Stepwise editing of an antibody Fv against a bacterial response regulatory domain

The target was a bacterial response regulatory domain-containing protein, modelled with the sequence: MPIVADANRPAVLRVLVYSSDSDTRRQVTMALGKHPHPDLPPFEYLEVATAPVVIEQLDAGGIDLVILDGEAAPTGGLGLAKQLKDEIASCPPILVLTARADDAWLANWSRAEAAVSHPIDPFRLTEAVTGLLRRPAA

The starting antibody Fv was: VH: EVQLQQSGAELVRAGSSVKMSCKASGYTFTRYSMNWVKQRPGQGLEWIGYISASTGYTKYNEKFKGKTTLTVDKSSSTAYMQLRSLTSEDSAVYFCARLGDEAEYGNFAYWGQGTTLTVSS VL: DISMTQGTSSLSARLGDRVTISCRASQDIDKALNWYQQKPDGTVSLLIYYTDELESGVPSRFSGSGSGTDYSLTISTLEQEDIATYFCQQAYTFPYTFGGGTKLEIK

Folding the sequences together gives this model.
């Protein structure tokens, strides 16, 4: 499609952050900040505390990245990732926050594109997020 | 101020269909889903489902699939609910409701006044 | 589906009493619990969201508490305007479900 690249780039990336724990949501948004990488548009965050609202927001469209806290709702967070991948045809990339570093195989089961373990390390989280969003193509 | 104004009471025959409306004002209609809730006397409240005003995508409580159809008209900021094959079990007050401005908790902060449906045999 | 059980369907109390209304979920709902008031004229309004967060404009005599499966709404000092039916609602998973309601009367 021979369109101007600027017309295809969003002015903001909308990032949904799901956790039942507001401190966890704050740690994520503070770790990433408004401008996590100079090659990306600024981030706009949507904080969500319950799984039904995550589903509703993805049904409404316009979300560029989903970060799901597996710790706050362990079965729910990983199960939610799998549900979203199964049910949302154009599901955005999903990053899961896991309880331990060796839980990465559970993130693969859920078909999440990335996992970062608690406690949240801002460097590792930013590296994972920017890796997902700076992929070549499109 | 957010207002949800519902259509008036309905008296309809069993076996027919009815379509009721919920007109929204005081906010950007396409930013929020519209939820519907049924209240039968002595039965409490039942969530029927929602419709995304931006995409038209619907989610139904399984109990109401096949009974209900949710639609929106963006140009008039109005949500509609149609009930089909009416029986006496459908006699109830029906509310439209919207999640709060900070909707992350699944909390219905705004409610219409309700539409009373009476199904006669 | 998660069933929500309110311990009593009706409750009578005197003006000035401390009133507690209970709500039990059939499974852990991780504090995703909201409370609503329905006045006698049928008007429904949100009181408390996410277990204990007070909705704007709601009097401070209302409070919520709980965790896991057990939740409660407390009115510290009952007033005449609190005559209503109170419903709990879980927002943990679809479908959203409500308790059967507790009708509060002043004796």
């Amino acid at each position: 499609m021979p369109i101007v690249a600027d017309a295809n780039r969003p002015a903001v990336l909308r990032v949904l952050v799901y956790s039942s724990d507001s401190d966890t949501r704050r740690q994520v948004t503070m770790a990433l900040g408004k401008h996590p990488h100079p090659d990306l548009p600024p981030f706009e965050y949507l904080e969500v505390a319950t799984a039904p609202v995550v589903i509703e927001q993805l049904d409404a469209g316009g979300i560029d990245l989903v970060i799901l806290d597996g710790e706050a709702a362990p079965t729910g967070g990983l199960g939610l990732a799998k549900q979203l991948k199964d049910e949302i045809a154009s599901c955005p990339p999903i990053l899961v926050l896991t309880a331990r570093a060796d839980d990465a195989w559970l993130a693969n089961w859920s078909r999440a594109e990335a996992a970062v373990s608690h406690p949240i390390d801002p460097f590792r989280l930013t590296e994972a997020v920017t890796g997902l969003l700076r992929r070549p193509a499109a | 101020e957010v207002q949800l104004q519902q259509s008036g009471a309905e008296l309809v025959r069993a076996g027919s269909s009815v379509k009721m409306s919920c007109k929204a004002s005081g906010y950007t209609f396409t930013r929020y889903s519209m939820n519907w809730v049924k209240q039968r006397p002595g039965q409490g409240l039942e969530w029927i489902g929602y419709i995304s005003a931006s995409t038209g995508y619907t989610k139904y409580n399984e109990k109401f699939k096949g009974k209900t159809t949710l639609t929106v008209d963006k140009s008039s900021s109005t949500a509609y609910m149609q009930l089909r094959s009416l029986t006496s079990e459908d006699s109830a007050v029906y509310f439209c409701a919207r999640l709060g401005d900070e909707a992350e908790y699944g909390n219905f902060a705004y409610w219409g006044q309700g539409t009373t449906l009476t199904v006669s045999s | 589906d998660i069933s929500m059980t309110q311990g009593t369907s009706s409750l009578s109390a005197r003006l000035g009493d401390r009133v507690t209304i209970s709500c039990r979920a059939s499974q852990d709902i991780d504090k995703a619990l909201n409370w609503y008031q329905q006045k006698p004229d049928g008007t429904v309004s949100l009181l408390i969201y996410y277990t204990d967060e007070l909705e704007s404009g709601v009097p401070s005599r209302f409070s919520g508490s709980g965790s896991g499966t057990d939740y409660s709404l407390t009115i510290s000092t009952l007033e005449q305007e609190d005559i209503a039916t109170y419903f709990c609602q879980q927002a943990y998973t679809f479908p959203y479900t409500f308790g059967g309601g507790t009708k509060l009367e002043i004796k």

All structures and outcomes described here were predicted computationally, and none was tested experimentally.

The first step, heavy-chain Y57N (numbering is sequential along each chain), gave a predicted gain and became the incumbent. In CDR-H2, the tyrosine had rested against target D59. Asparagine kept that contact and added a hydrogen bond to the D59 backbone, suggesting that a short polar side chain suited this site better than a ring.

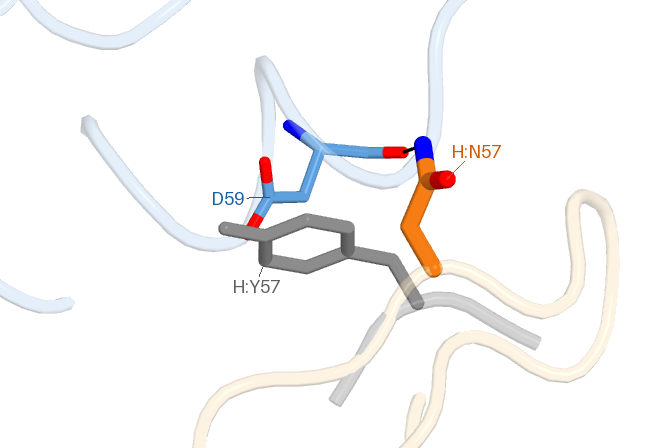
Heavy-chain Y57N beside target D59, with the old side chain in gray, the new one in orange and the target in blue. Dashes in these pictures mark polar contacts in a single prediction; the text follows the consensus of the predictions, so the two can differ.

Heavy-chain Y50L came next, and computed binding fell sharply. This CDR-H2 tyrosine had lain against target E56 and hydrogen-bonded to target D59. Leucine has neither the ring nor the hydroxyl, which may explain the loss, although the variant could not be placed reliably on the target.

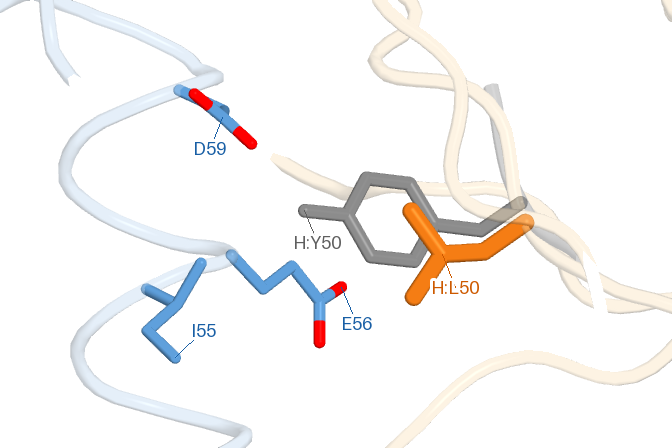
Heavy-chain Y50L with target I55, E56 and D59.

Heavy-chain N35D+Y50Q produced a large predicted loss. N35, in CDR-H1, had only grazed target E56, whereas Y50 had engaged both E56 and D59. No dependable complex emerged. An aspartate near these acidic residues may have been repelled, and glutamine may have replaced the tyrosine poorly, but the effects could not be separated.

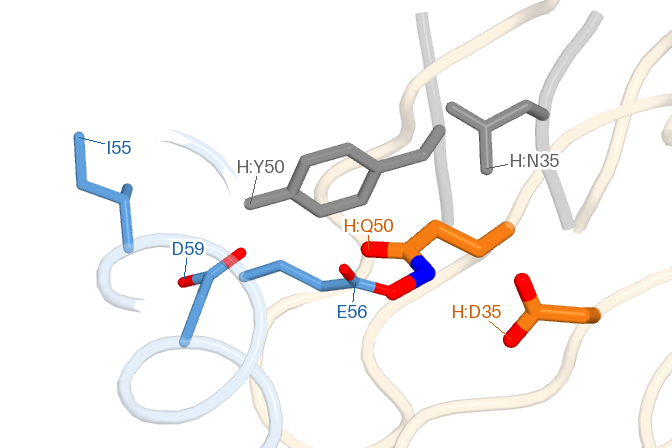
Heavy-chain N35D+Y50Q with target I55, E56 and D59.

Heavy-chain S52N was predicted to be very harmful. The CDR-H2 serine had sat against target A60, and with asparagine the binding arrangement became uncertain. One plausible reading was that the site had little room for a larger side chain, even a polar one.

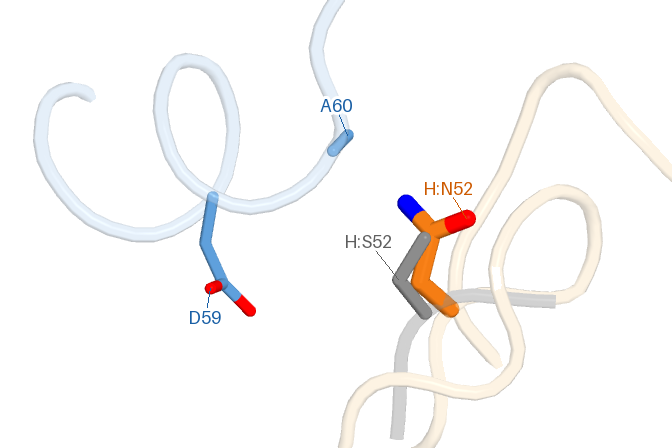
Heavy-chain S52N with target D59 and A60.

With heavy-chain S52M+T55W, computed binding went down steeply. Both original CDR-H2 residues had contacted target A60, and T55 had also hydrogen-bonded to the backbone of target D59. The pair added considerable bulk and removed both hydroxyls. Crowding was a likely cause, but no trustworthy structure was available to show it, and neither edit could be blamed alone.

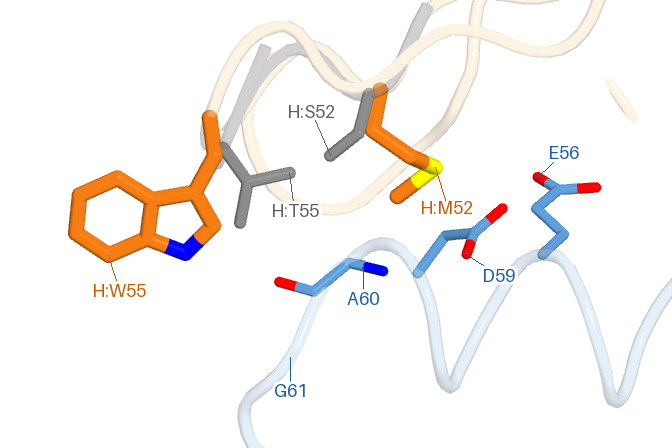
Heavy-chain S52M+T55W with target E56, D59, A60 and G61.

Light-chain F94Y brought a predicted loss and was discarded. The CDR-L3 phenylalanine had packed against target P52 and I55, a nonpolar patch on a helix. Tyrosine preserved these contacts and added a hydrogen bond to the P52 backbone, so the contacts alone did not explain the result. Removing the hydroxyl from water may have cost more than the bond returned.

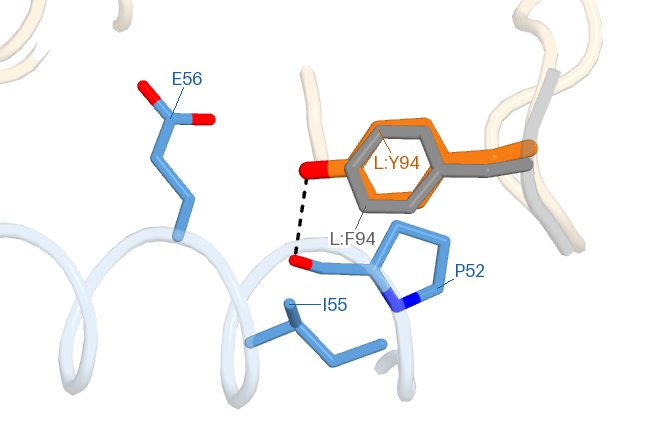
Light-chain F94Y with target P52, I55 and E56.

Light-chain Y92A gave a large predicted gain and joined heavy-chain Y57N in the incumbent. Despite its size, this CDR-L3 tyrosine had only brushed target A51 and P52, whereas alanine settled against target P74 in a loop. Removing the ring may have allowed a closer fit, with the small methyl group well matched to the nonpolar proline.

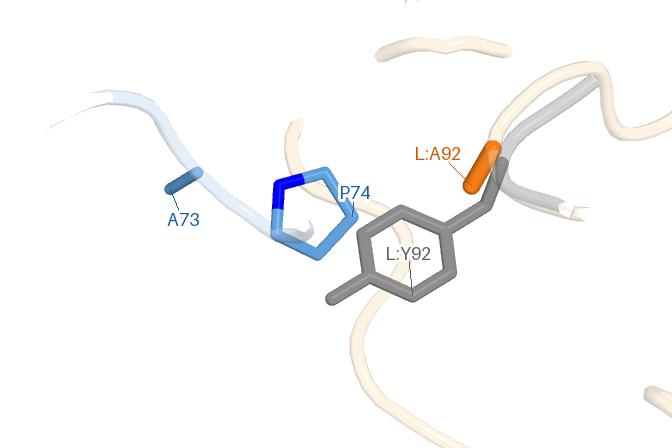
Light-chain Y92A with target A73 and P74.

The next step combined heavy-chain G106D + light-chain D30S. Computed binding went up, and both edits were carried forward. In CDR-H3, the glycine had scarcely reached target T50 and V53, while aspartate packed against both and hydrogen-bonded to T50, whose hydroxyl is a natural partner for a carboxylate. In CDR-L1, D30 had by then been lying against target A73 and P74, and serine kept only the A73 contact.

Nearby contacts also changed. Heavy-chain A103 now met target L46, and heavy-chain E104 exchanged its packing against target V48 for R25, while coming close to the like-charged target E47. The fuller engagement of CDR-H3 was a plausible source of the gain, but neither edit was tested alone.

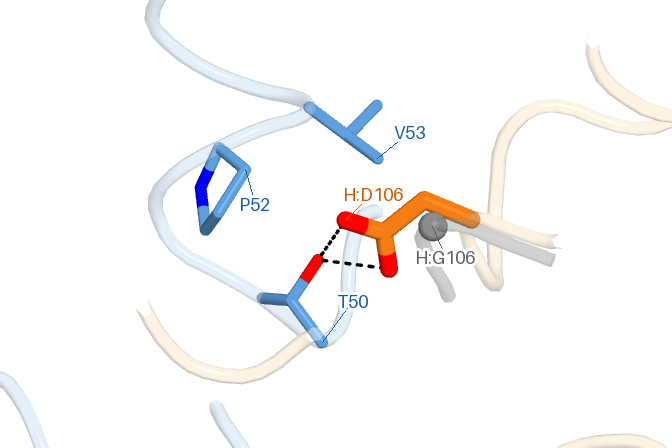
Heavy-chain G106D with target T50, P52 and V53.

Heavy-chain Y50H caused a large predicted loss against this new incumbent. Tyrosine had packed against target E56 and D59 and hydrogen-bonded to D59, whereas histidine retained only the E56 contact. The smaller ring apparently could not span the distance to D59.

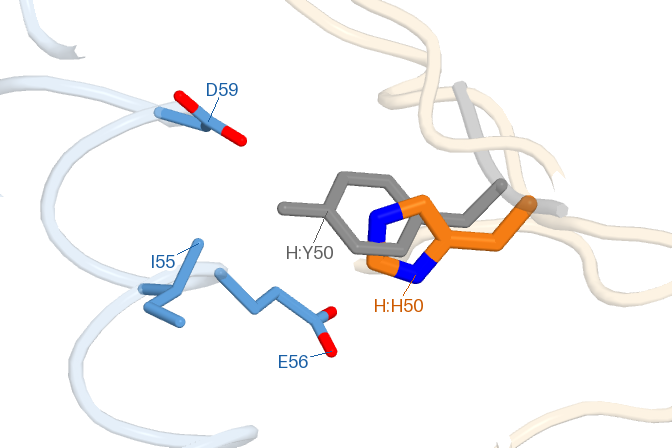
Heavy-chain Y50H with target I55, E56 and D59.

Light-chain F94L was predicted to be harmless but offered no advantage, so the incumbent kept phenylalanine. Leucine held on to target P52 and let go of I55. Meanwhile, heavy-chain K59 picked up target I55, heavy-chain S52 packed against target A60, and heavy-chain Y50 gained a hydrogen bond to the backbone of target E56. These adjustments may have offset the smaller side chain. Together with F94Y, the result suggested that nonpolar character mattered more here than aromaticity.

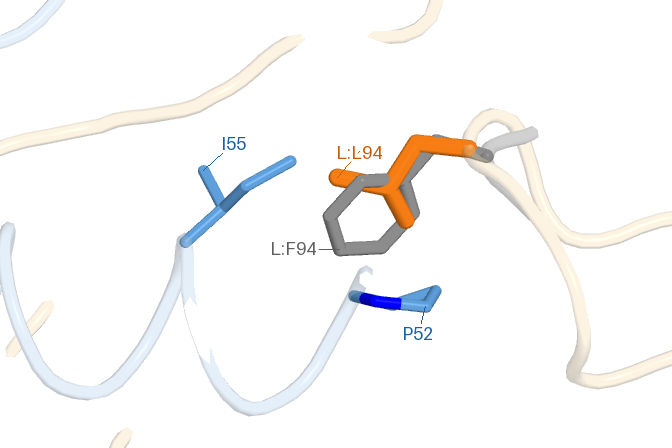
Light-chain F94L with target P52 and I55.

For heavy-chain Y50F + light-chain A92I, computed binding dropped far below that of the incumbent. Phenylalanine lacked the hydroxyl with which Y50 could bond to target D59, and isoleucine put a branched side chain where alanine had fitted against target P74. Either could have been responsible, and the modelled complex was too uncertain to distinguish them.

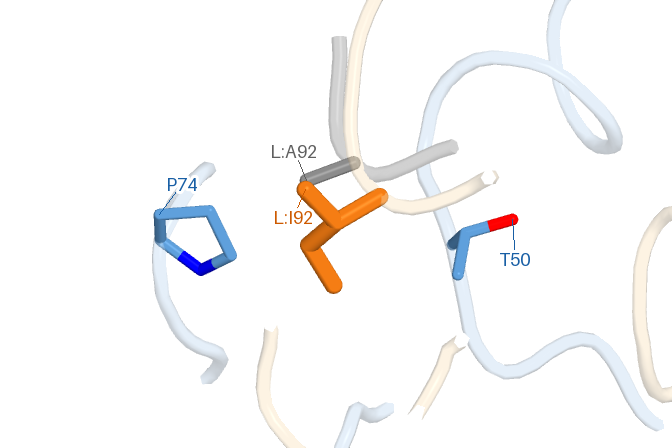
Light-chain A92I with target T50 and P74.

Heavy-chain A103S+E104P, in CDR-H3, was predicted to be strongly harmful. Alanine had touched the nonpolar target L46, but serine found no stable partner. Glutamate had formed a salt bridge with target R25, which proline could not make, although it packed against target R25, E47 and V48 and kept the backbone hydrogen bond with A49. The salt bridge between heavy-chain K59 and target E87 also disappeared. The added packing seemed insufficient to repay these losses, though each edit's share was unresolved.

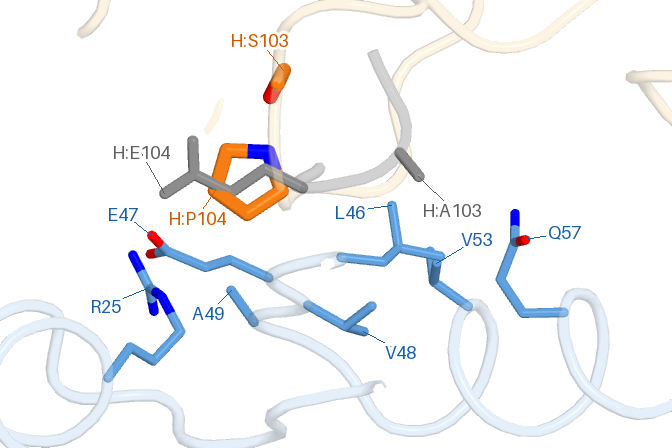
Heavy-chain A103S+E104P with target R25, L46, E47, V48, A49, V53 and Q57.

Heavy-chain S52F+S54L led to a large predicted loss. Phenylalanine packed against target A60, where S52 had only skimmed D59 and A60 in the incumbent. Leucine, however, gave up the hydrogen bond from S54 to the A60 backbone and made only a glancing contact, and heavy-chain Y50 no longer packed against target D59. As with the earlier edits at position 52, added bulk may have disturbed the seating of CDR-H2, though the lost bond could also have contributed.

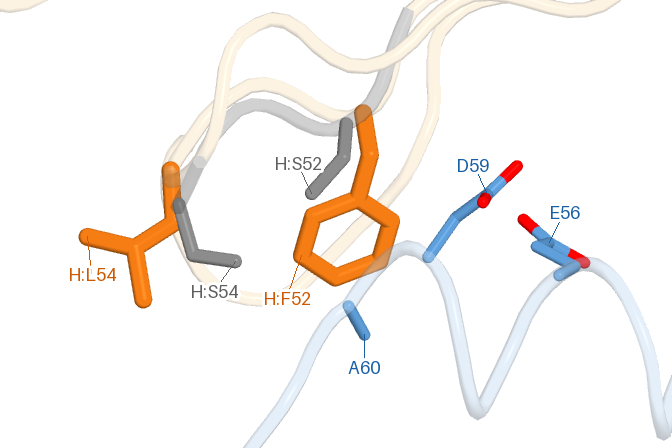
Heavy-chain S52F+S54L with target E56, D59 and A60.

Light-chain D28E left computed binding essentially unchanged and was not retained. Both residues lay at the fringe of the interface in CDR-L1, in marginal contact with target P74. Lengthening the side chain while conserving its charge appeared to matter little there.

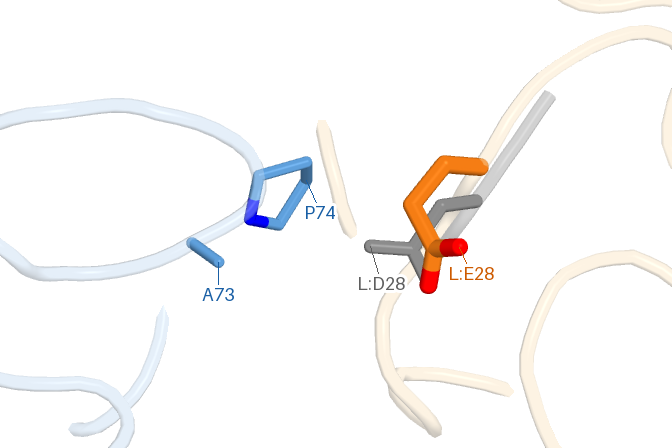
Light-chain D28E with target A73 and P74.

Heavy-chain Y50N sent computed binding down by a wide margin. Asparagine hydrogen-bonded to target E56 but lost the tyrosine's packing and its bond to target D59. In addition, heavy-chain S33 stopped packing against E56, and heavy-chain S54 and T55 lost their hydrogen bonds to the target backbone at A60 and D59, respectively. This suggested that Y50 helped hold its neighbours against the helix, consistent with the losses in every variant that replaced it.

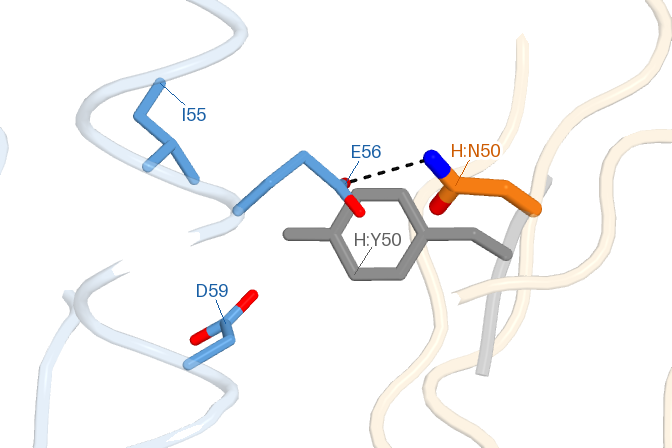
Heavy-chain Y50N with target I55, E56 and D59.

Heavy-chain E104P, tried on its own, gave a large predicted loss. The Fv shifted on the target, and proline contacted only target V48. The salt bridge and packing with target R25 were gone, as were the backbone hydrogen bond with target A49 and the contact between heavy-chain A103 and target L46. Proline was thus harmful in the model without A103S, even though it removed the negative charge near target E47. Either the lost pairing with R25 or the constraint proline places on a loop could have been the reason.

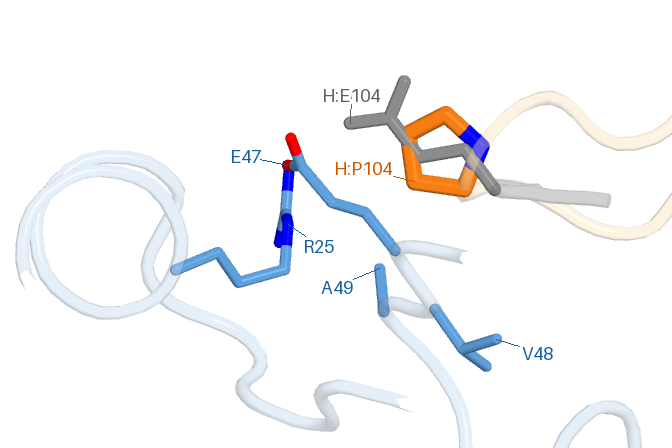
Heavy-chain E104P with target R25, E47, V48 and A49.

The best design overall carried heavy-chain Y57N+G106D and light-chain D30S+Y92A. It showed a large predicted gain over the starting Fv, and its interface was modelled with confidence.

Its sequence was: VH: EVQLQQSGAELVRAGSSVKMSCKASGYTFTRYSMNWVKQRPGQGLEWIGYISASTGNTKYNEKFKGKTTLTVDKSSSTAYMQLRSLTSEDSAVYFCARLGDEAEYDNFAYWGQGTTLTVSS VL: DISMTQGTSSLSARLGDRVTISCRASQDISKALNWYQQKPDGTVSLLIYYTDELESGVPSRFSGSGSGTDYSLTISTLEQEDIATYFCQQAATFPYTFGGGTKLEIK

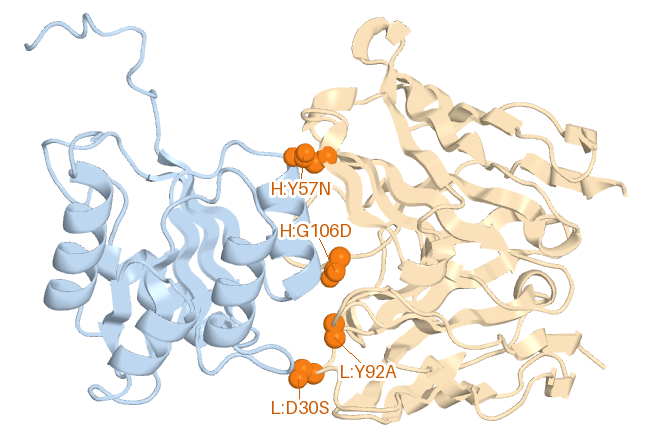
The final complex, with the target in pale blue, the binder in pale orange and the side chains that differ from the start as orange spheres.

Taken together, the predictions favored a binder that met the helical target residues E56, D59 and A60 with tyrosine at heavy-chain position 50, surrounded by compact polar residues: heavy-chain S33, S52, S54, T55 and N57. Heavy-chain K59 supplied a positive partner for target E87. In CDR-H3, the favored arrangement placed heavy-chain A103 against target L46, E104 in a salt bridge with target R25, Y105 against target A49 and D106 in a hydrogen bond with target T50, although D106 was tested only together with light-chain S30. The target's prolines were best served by a small residue at light-chain position 92, facing P74, and a nonpolar phenylalanine or leucine at light-chain position 94, facing P52 alongside light-chain Y96.

The predictions disfavored replacing heavy-chain Y50, enlarging the small CDR-H2 residues around target A60, putting proline at heavy-chain position 104 and adding a hydroxyl to light-chain F94.